Engineer: The surface in question, on phosphopantetheine adenylyltransferase from Planctomycetota, combines beta strand with neighbouring helices and loops. Our binder is a 78-residue minibinder.

The target sequence is: MSSANSSACYVGSFDPMTLGHLDIIRRAARIFGQVTVGIGINPDKNALFSPGERLELCRAAVSGFPNVEVRGFDGLAVEFVRSCGSRILLRGVRTLSDIEAEFSMTLTNRVLDDEIESVFLMSDERFAHISSSLIRQIAKMTRERVRDRLKDFVPEPIIGPLIRRIQELEAAG

The starting binder is: MSHEEVYEIMKEVIDEEGWELLSRTVEEDSITFKVTKKGSKLAIEYISPDIIVIRFIENADESAFKFIKRFIEKLRSR

The two are predicted to dock like this:
Amino acid sequence: MSSANSSACYVGSFDPMTLGHLDIIRRAARIFGQVTVGIGINPDKNALFSPGERLELCRAAVSGFPNVEVRGFDGLAVEFVRSCGSRILLRGVRTLSDIEAEFSMTLTNRVLDDEIESVFLMSDERFAHISSSLIRQIAKMTRERVRDRLKDFVPEPIIGPLIRRIQELEAAG
Amino acid sequence: MSHEEVYEIMKEVIDEEGWELLSRTVEEDSITFKVTKKGSKLAIEYISPDIIVIRFIENADESAFKFIKRFIEKLRSR
């Protein structure tokens, strides 16, 4: 089914956005006429970046895709999808083992709103190991090559801000 | 991989997992299959080895998960 006229939403906390997330967005941008990246802005005391910071960083990371926009939202992902005028919620799958977890989430979302379709996109397996906790641990390393290491994990615009934020947290701590 | 090669793989998975092909649609840049088994219905659109769109049309159960996993395994093993 051609999706050239369809819009789709890809939601997450993006704290921060990783190369895994960007890979899914890039693939979605080739399939759908419009992609809206939704950043959940509900209060979270453990968040690394504020909602405004996450919006700014995500917009910088996706600026090369003319059919991708970024919006903040509160509430349920299915409600956000409808507010964008879409019926498609994108889910990224990094590995074959992730399919079971994504499948469970799909069942939950169908209970909440059965008119929203979940669409799964497979990411490059090179990004299977990337997680927020791993990225935070790498950024905490006091080594001359931390910036070079992070290039394999997060989009370039996020690297500087990530290192600074982690250093601020360590100093306050 | 050509659309015909993907179709051969899809037919193998359909037979192995006991599913039924409802439709096959070939477009310039993709091939889409609608498949069903016991009330589960999926649409699977192959664009490239790295871009596979999976849509759950009706009821999602363990057999649907197994079908999807098997199809992806075969695609990646060639």

Analyst: Every structure and binding change here is predicted by a computational model, and none is measured. The starting binder has no reliable predicted placement on the target.

Engineer: The first step makes the mutations T32F, D50Y and I51E. Which binds more tightly, this variant or the start?

Analyst: The start is predicted to, so it stays. The mutations put an aromatic ring on binder strand 2 and, on strand 4, trade an acid for a ring and a hydrophobic residue for an acid. Neither design docks convincingly, so contacts cannot explain the difference.

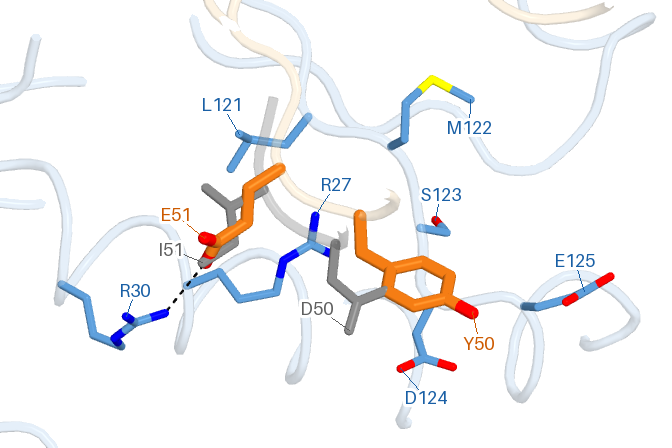
D50Y and I51E near target R27, R30 and L121 to E125, with old side chains gray, new ones orange and target residues blue. Throughout, dashed lines are the polar contacts of just the one model drawn; only those that persist from model to model count as bonds in the text.

Engineer: Do E27K, E58K and A60I reduce the binder's hold?

Analyst: No, the predicted hold becomes firmer, and all three carry forward. A defined pose appears, with the binder's loop residue I60 against target L107. Binder K58 only grazes target R110, and binder K27 has no steady contact. The larger hydrophobic side chain may help, but its effect cannot be separated from the two charge reversals.

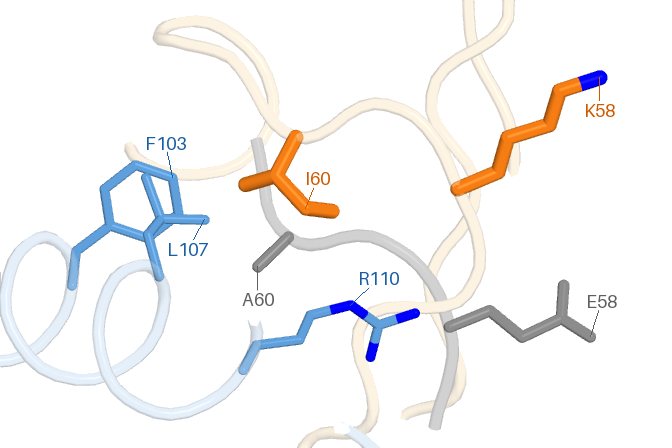
A60I and E58K with target F103, L107 and R110.

Engineer: Are R55Q, K58E and D61E expected to increase affinity?

Analyst: No, a large decrease is expected, and they are dropped. Binder R55, on strand 4, forms a salt bridge with target E117 that neutral glutamine cannot make, and the variant has no dependable pose. Losing positive charge at binder positions 55 and 58 may contribute.

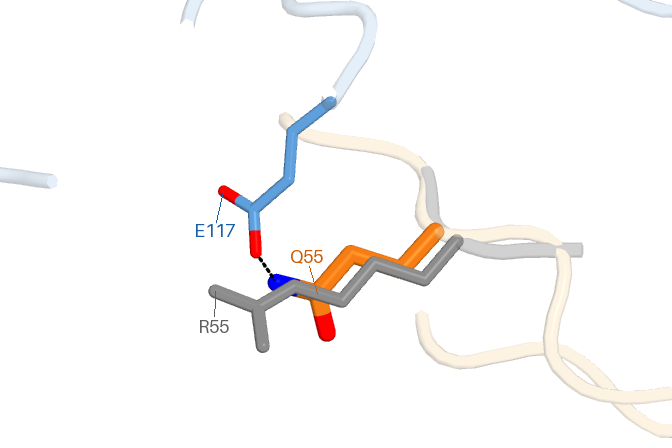
R55Q with target E117.

Engineer: What are I52V and I57K likely to do to binding?

Analyst: Likely enhance it, by the prediction, so both are kept. The pose shifts along binder strand 4. Where I52 makes a backbone hydrogen bond with target F120, V52 pairs with target M122 and rests against it. Binder K57 trades a hydrogen bond to target R110 for contact with target E117. Binder I54 and F56 gain backbone bonds to target F120 and S118, suggesting that more extensive strand pairing is the benefit.

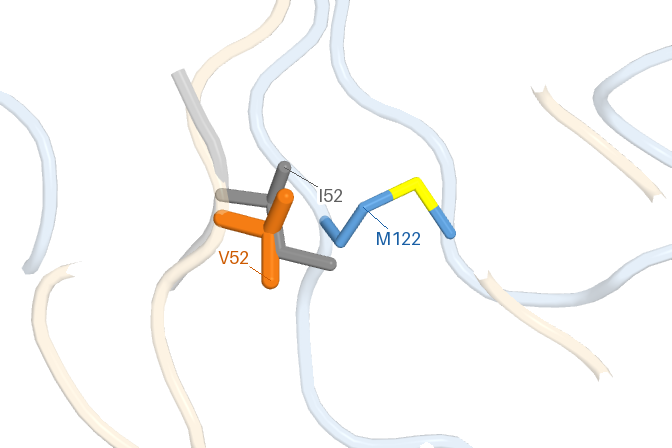
I52V with target M122, the old binder laid onto the new pose.

Engineer: Compare the I47V, R55F and F56L variant with the best design so far. Which binds more tightly?

Analyst: The variant, by a wide predicted margin, and it becomes the best design so far. Binder F55 gives up the salt bridge to target E117 but adds target F32 to its packing. Binder L56 keeps its strand pairing and reaches target T106 and R110. On binder strand 3, V47 loses touch with target I31, which binder V53 now meets. Better hydrophobic fit is a plausible reason, though no single mutation can be credited.

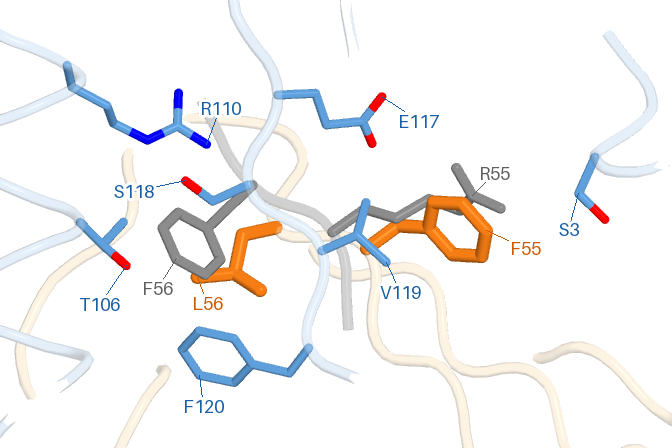
F56L and R55F with target T106, R110 and E117 to F120.

Engineer: Does F65Y loosen the hold?

Analyst: Yes, the modelled hold is reduced, so F65 stays. From binder helix 2, it lies against target I99 and F103. Tyrosine keeps both and adds target E100, so lost contacts are no explanation. Its hydroxyl may be poorly suited to this largely hydrophobic patch.

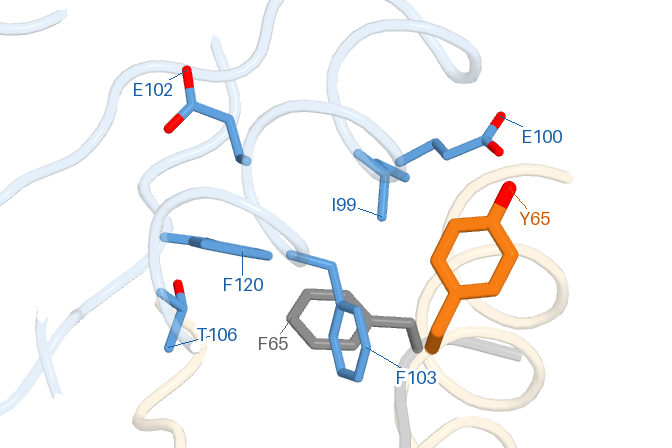
F65Y with target I99, E100 and F103.

Engineer: Is D61N expected to raise affinity?

Analyst: No change is expected, and D61 stays. Acid or amide, this binder loop residue only brushes target F103, so its charge seems to matter little.

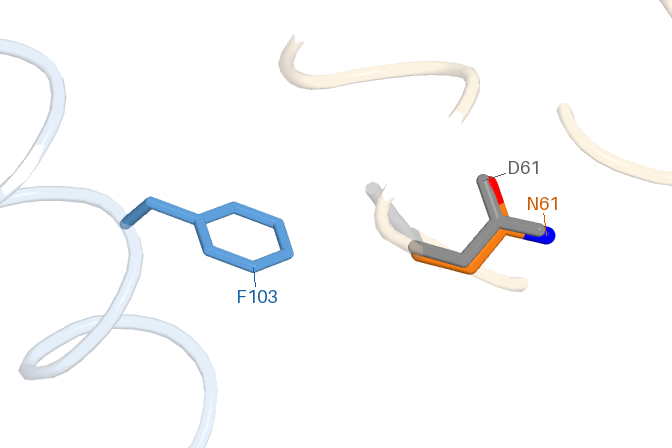
D61N with target F103.

Engineer: What are A64V, F65Y and L75V likely to do?

Analyst: Greatly diminish predicted binding, so the set is discarded. All lie in binder helix 2, where A64 and L75 have no steady target contact, and the variant has no trustworthy placement. F65Y is unfavorable alone, but the contacts do not explain this larger loss.

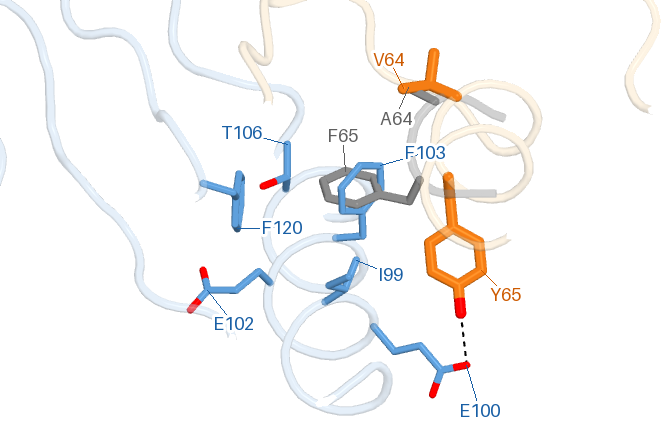
F65Y and A64V with target I99, E100, F103 and F120.

Engineer: Which binds more tightly, the V53A variant or the best design so far?

Analyst: The best design so far, by a large predicted margin, so V53 stays. This strand 4 valine fits against target I31 and L121, which alanine scarcely reaches. The salt bridge from binder D50 to target R27 also goes, as does the hydrogen bond between binder L56 and target R110. Valine's branched side chain apparently helps seat the whole strand.

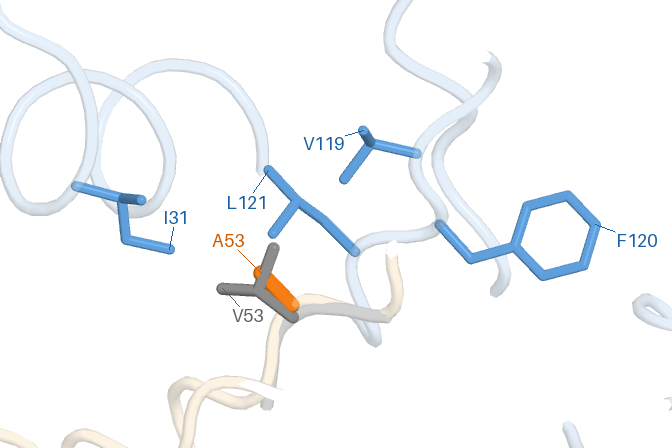
V53A with target I31, V119, F120 and L121.

Engineer: Does L75V alone weaken the hold?

Analyst: No, the computed hold becomes firmer, and V75 carries forward. Unlike leucine, it settles against target M122. Binder I60 also gains contact with target R110, while binder I72 loses target L96. The shorter side chain may let helix 2 sit better, a benefit hidden in its earlier combination with A64V and F65Y.

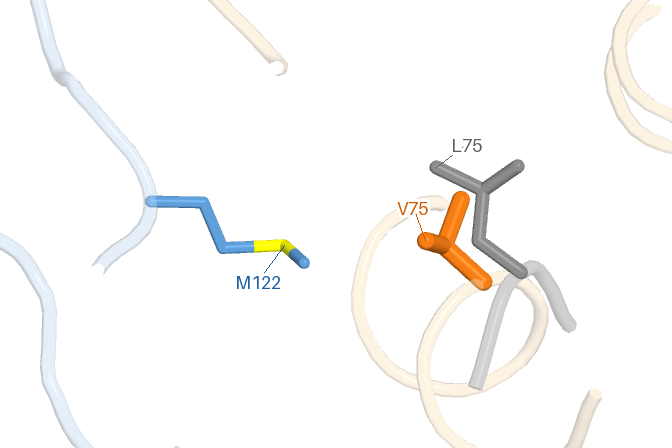
L75V with target M122.

Engineer: Should we expect higher affinity from D29W, K57H and I72L?

Analyst: No, a large decrease is expected, and none is kept. Binder D29, in a loop, and K57 form salt bridges with target R30 and E117 respectively, while binder I72 touches target I99 and M122. The variant has no settled pose. Removing both charged partners could explain that, though the altered shape at position 72 may also count.

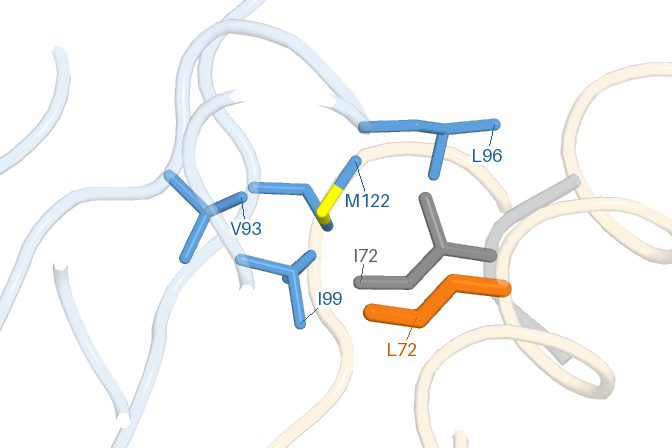
I72L with target V93, L96, I99 and M122.

Engineer: What is the likely effect of S48L, F65Y and I68V?

Analyst: Much weaker predicted binding, so they are set aside. Binder loop residue L48 gains a backbone hydrogen bond to target R30. On binder helix 2, Y65 loses target I99, and position 68 moves from target F120 to I99 and F103. Binder F55 loses target F32, and binder L56 its backbone pairing with target S118, so the rearrangement may come at the strand's expense.

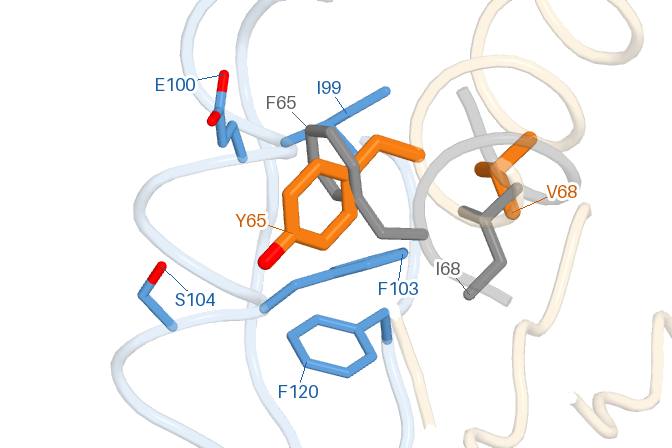
F65Y and I68V with target I99, E100, F103 and F120.

Engineer: Compare I60E, E62K and A64Y with the best design so far. Which holds more tightly?

Analyst: The existing design is predicted to, by far, and it stays. Binder I60 lies against target F103 and R110, whereas binder E62 and A64 have little or no contact. The variant cannot be placed reliably. A charge replacing that hydrophobic loop contact is one possible cause, but this step does not isolate it.

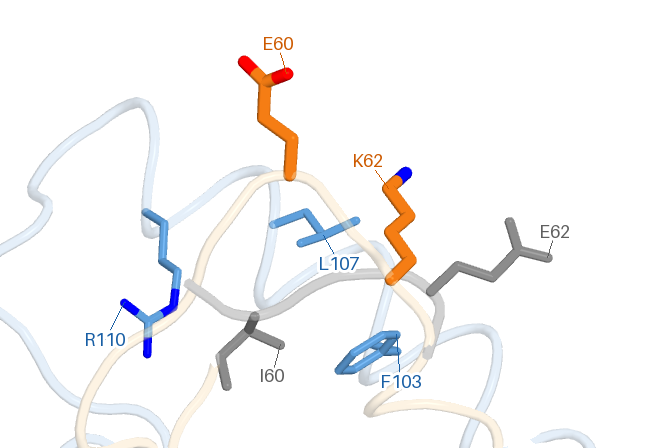
I60E and E62K with target F103, L107 and R110, the variant laid onto the earlier design's pose.

Engineer: Do V52T, F55Y and D61N reduce the hold?

Analyst: No, the predicted hold is about the same, and they are not adopted. Binder T52, branched like valine, preserves the backbone bond and packing with target M122. Binder Y55 keeps target F32 and V119 but loses E117, and binder N61 stays peripheral. Similar shapes seem tolerated here despite the added hydroxyls.

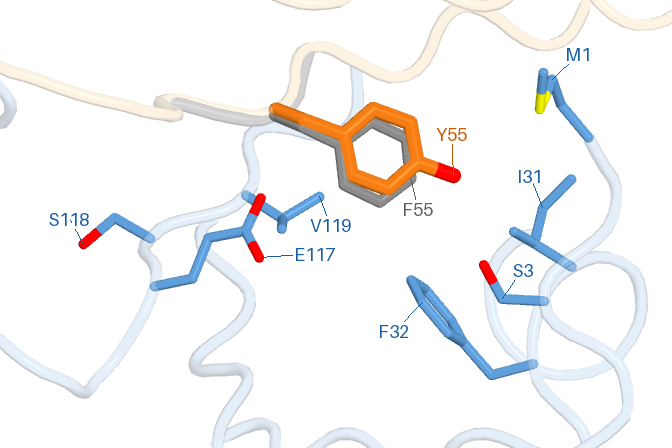
F55Y with target F32, E117 and V119.

Engineer: Is I51M expected to increase affinity?

Analyst: No, a decrease is expected, so I51 stays. From strand 4 it meets target helix residues R27, R30 and I31. Methionine trades target R30 for L121, and binder V47 loses the contact it has by now regained with target I31. The stiffer, branched isoleucine may fit this helix better.

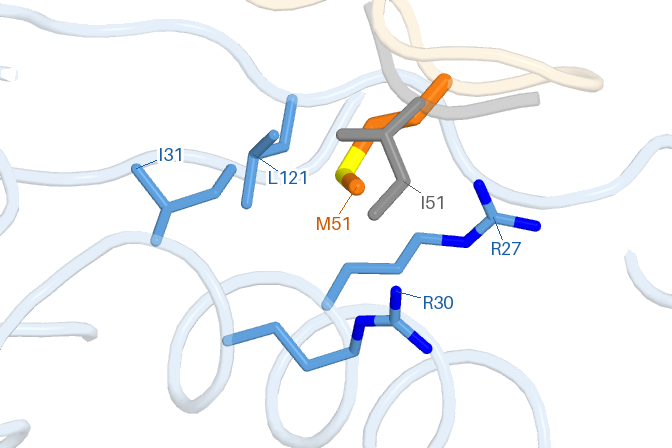
I51M with target R27, R30, I31 and L121.

Engineer: What are V47W, K58Y and A64M likely to do?

Analyst: Diminish predicted binding, so they are dropped. Binder W47 still touches target I31, binder Y58 only skims target R110, and binder M64 gains target F103. However, binder K69 loses its salt bridge with target E100, and binder I51 and L56 lose some packing. The extra bulk may displace more useful contacts than it adds.

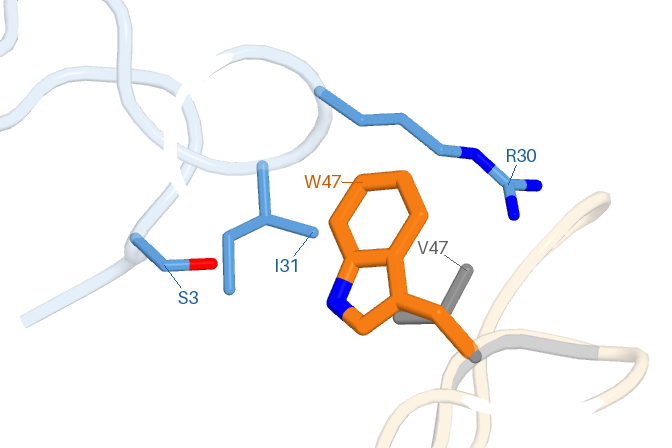
V47W with target S3, R30 and I31.

Engineer: Which binds more tightly, the F55Y, K57L and E62F variant or the best design so far?

Analyst: The prediction strongly favors the best design so far, which stays. Binder Y55 loses target F32 and E117, binder L57 loses the salt bridge to target E117 and the hydrogen bond to target R110, and binder F62 finds no steady partner. Binder L56 also unpairs from target S118. Since F55Y is tolerated in another combination, K57L is a reasonable but unproven suspect.

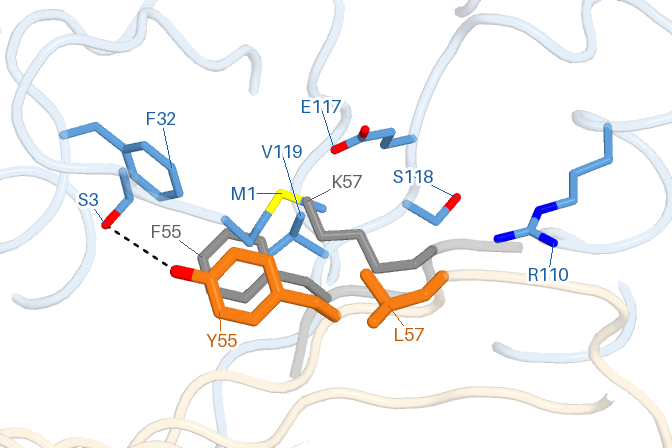
F55Y and K57L with target M1, F32, R110, E117 and V119.

Engineer: Do V52I, F55R and L56F weaken the hold?

Analyst: Yes, the modelled hold is greatly reduced, and these reversions to starting residues are rejected. Binder I52 loses the backbone bond with target M122. Binder R55 regains its salt bridge to target E117 but loses target F32, and binder F56 loses target T106 and R110. The salt bridge apparently cannot offset poorer pairing and packing.

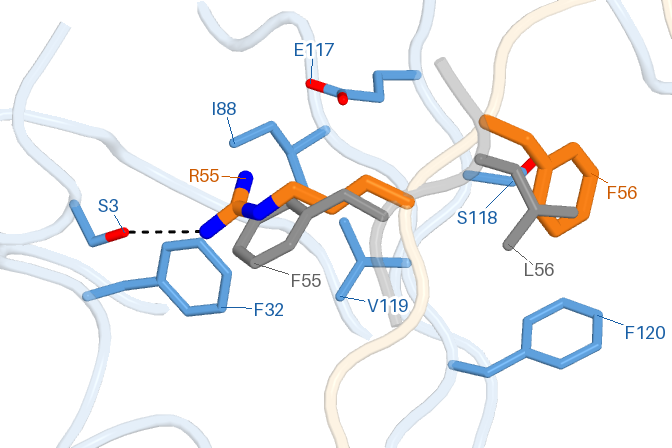
L56F and F55R with target F32 and E117 to F120.

Engineer: Which design comes out best overall?

Analyst: The one carrying E27K, I47V, I52V, R55F, F56L, I57K, E58K, A60I and L75V. It has a confidently modelled interface and is predicted to bind far better than the start.

Its sequence is: MSHEEVYEIMKEVIDEEGWELLSRTVKEDSITFKVTKKGSKLAIEYVSPDIVVIFLKKNIDESAFKFIKRFIEKVRSR

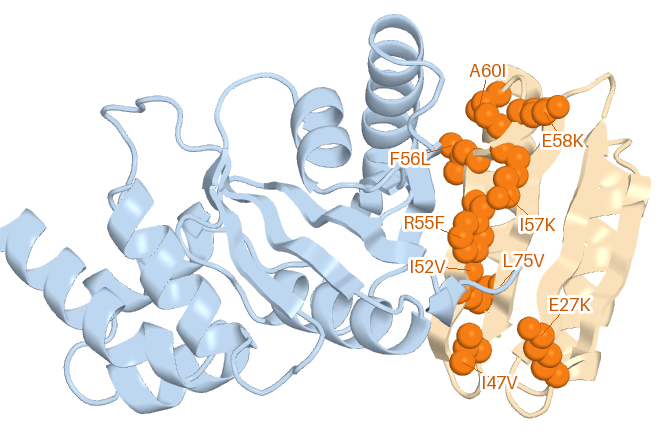
The final complex, with the target pale blue, the binder pale orange and side chains that differ from the start as orange spheres.

Engineer: What does this target want from a binder?

Analyst: The predictions favor a strand whose backbone pairs with target M122, F120 and S118 through binder positions 52, 54 and 56. Along it, they favor branched hydrophobic residues at 51 and 53 against target I31, valine or threonine at 52, an aromatic ring at 55 against target F32 and V119, and leucine at 56.

Beside the strand, they favor hydrophobic binder I60, F65, I72 and V75 covering target F103, I99 and M122. Around that core, binder D29 and D50 meet target R30 and R27, while binder K57, K69 and R76 meet target E117, E100 and E125.

They disfavor alanine at binder position 53, methionine at 51 and tyrosine at 65. Less certainly, because those mutations come in groups, they disfavor removing the salt bridges at 29 and 57, putting a charge at 60, or adding bulk at 47 and 64.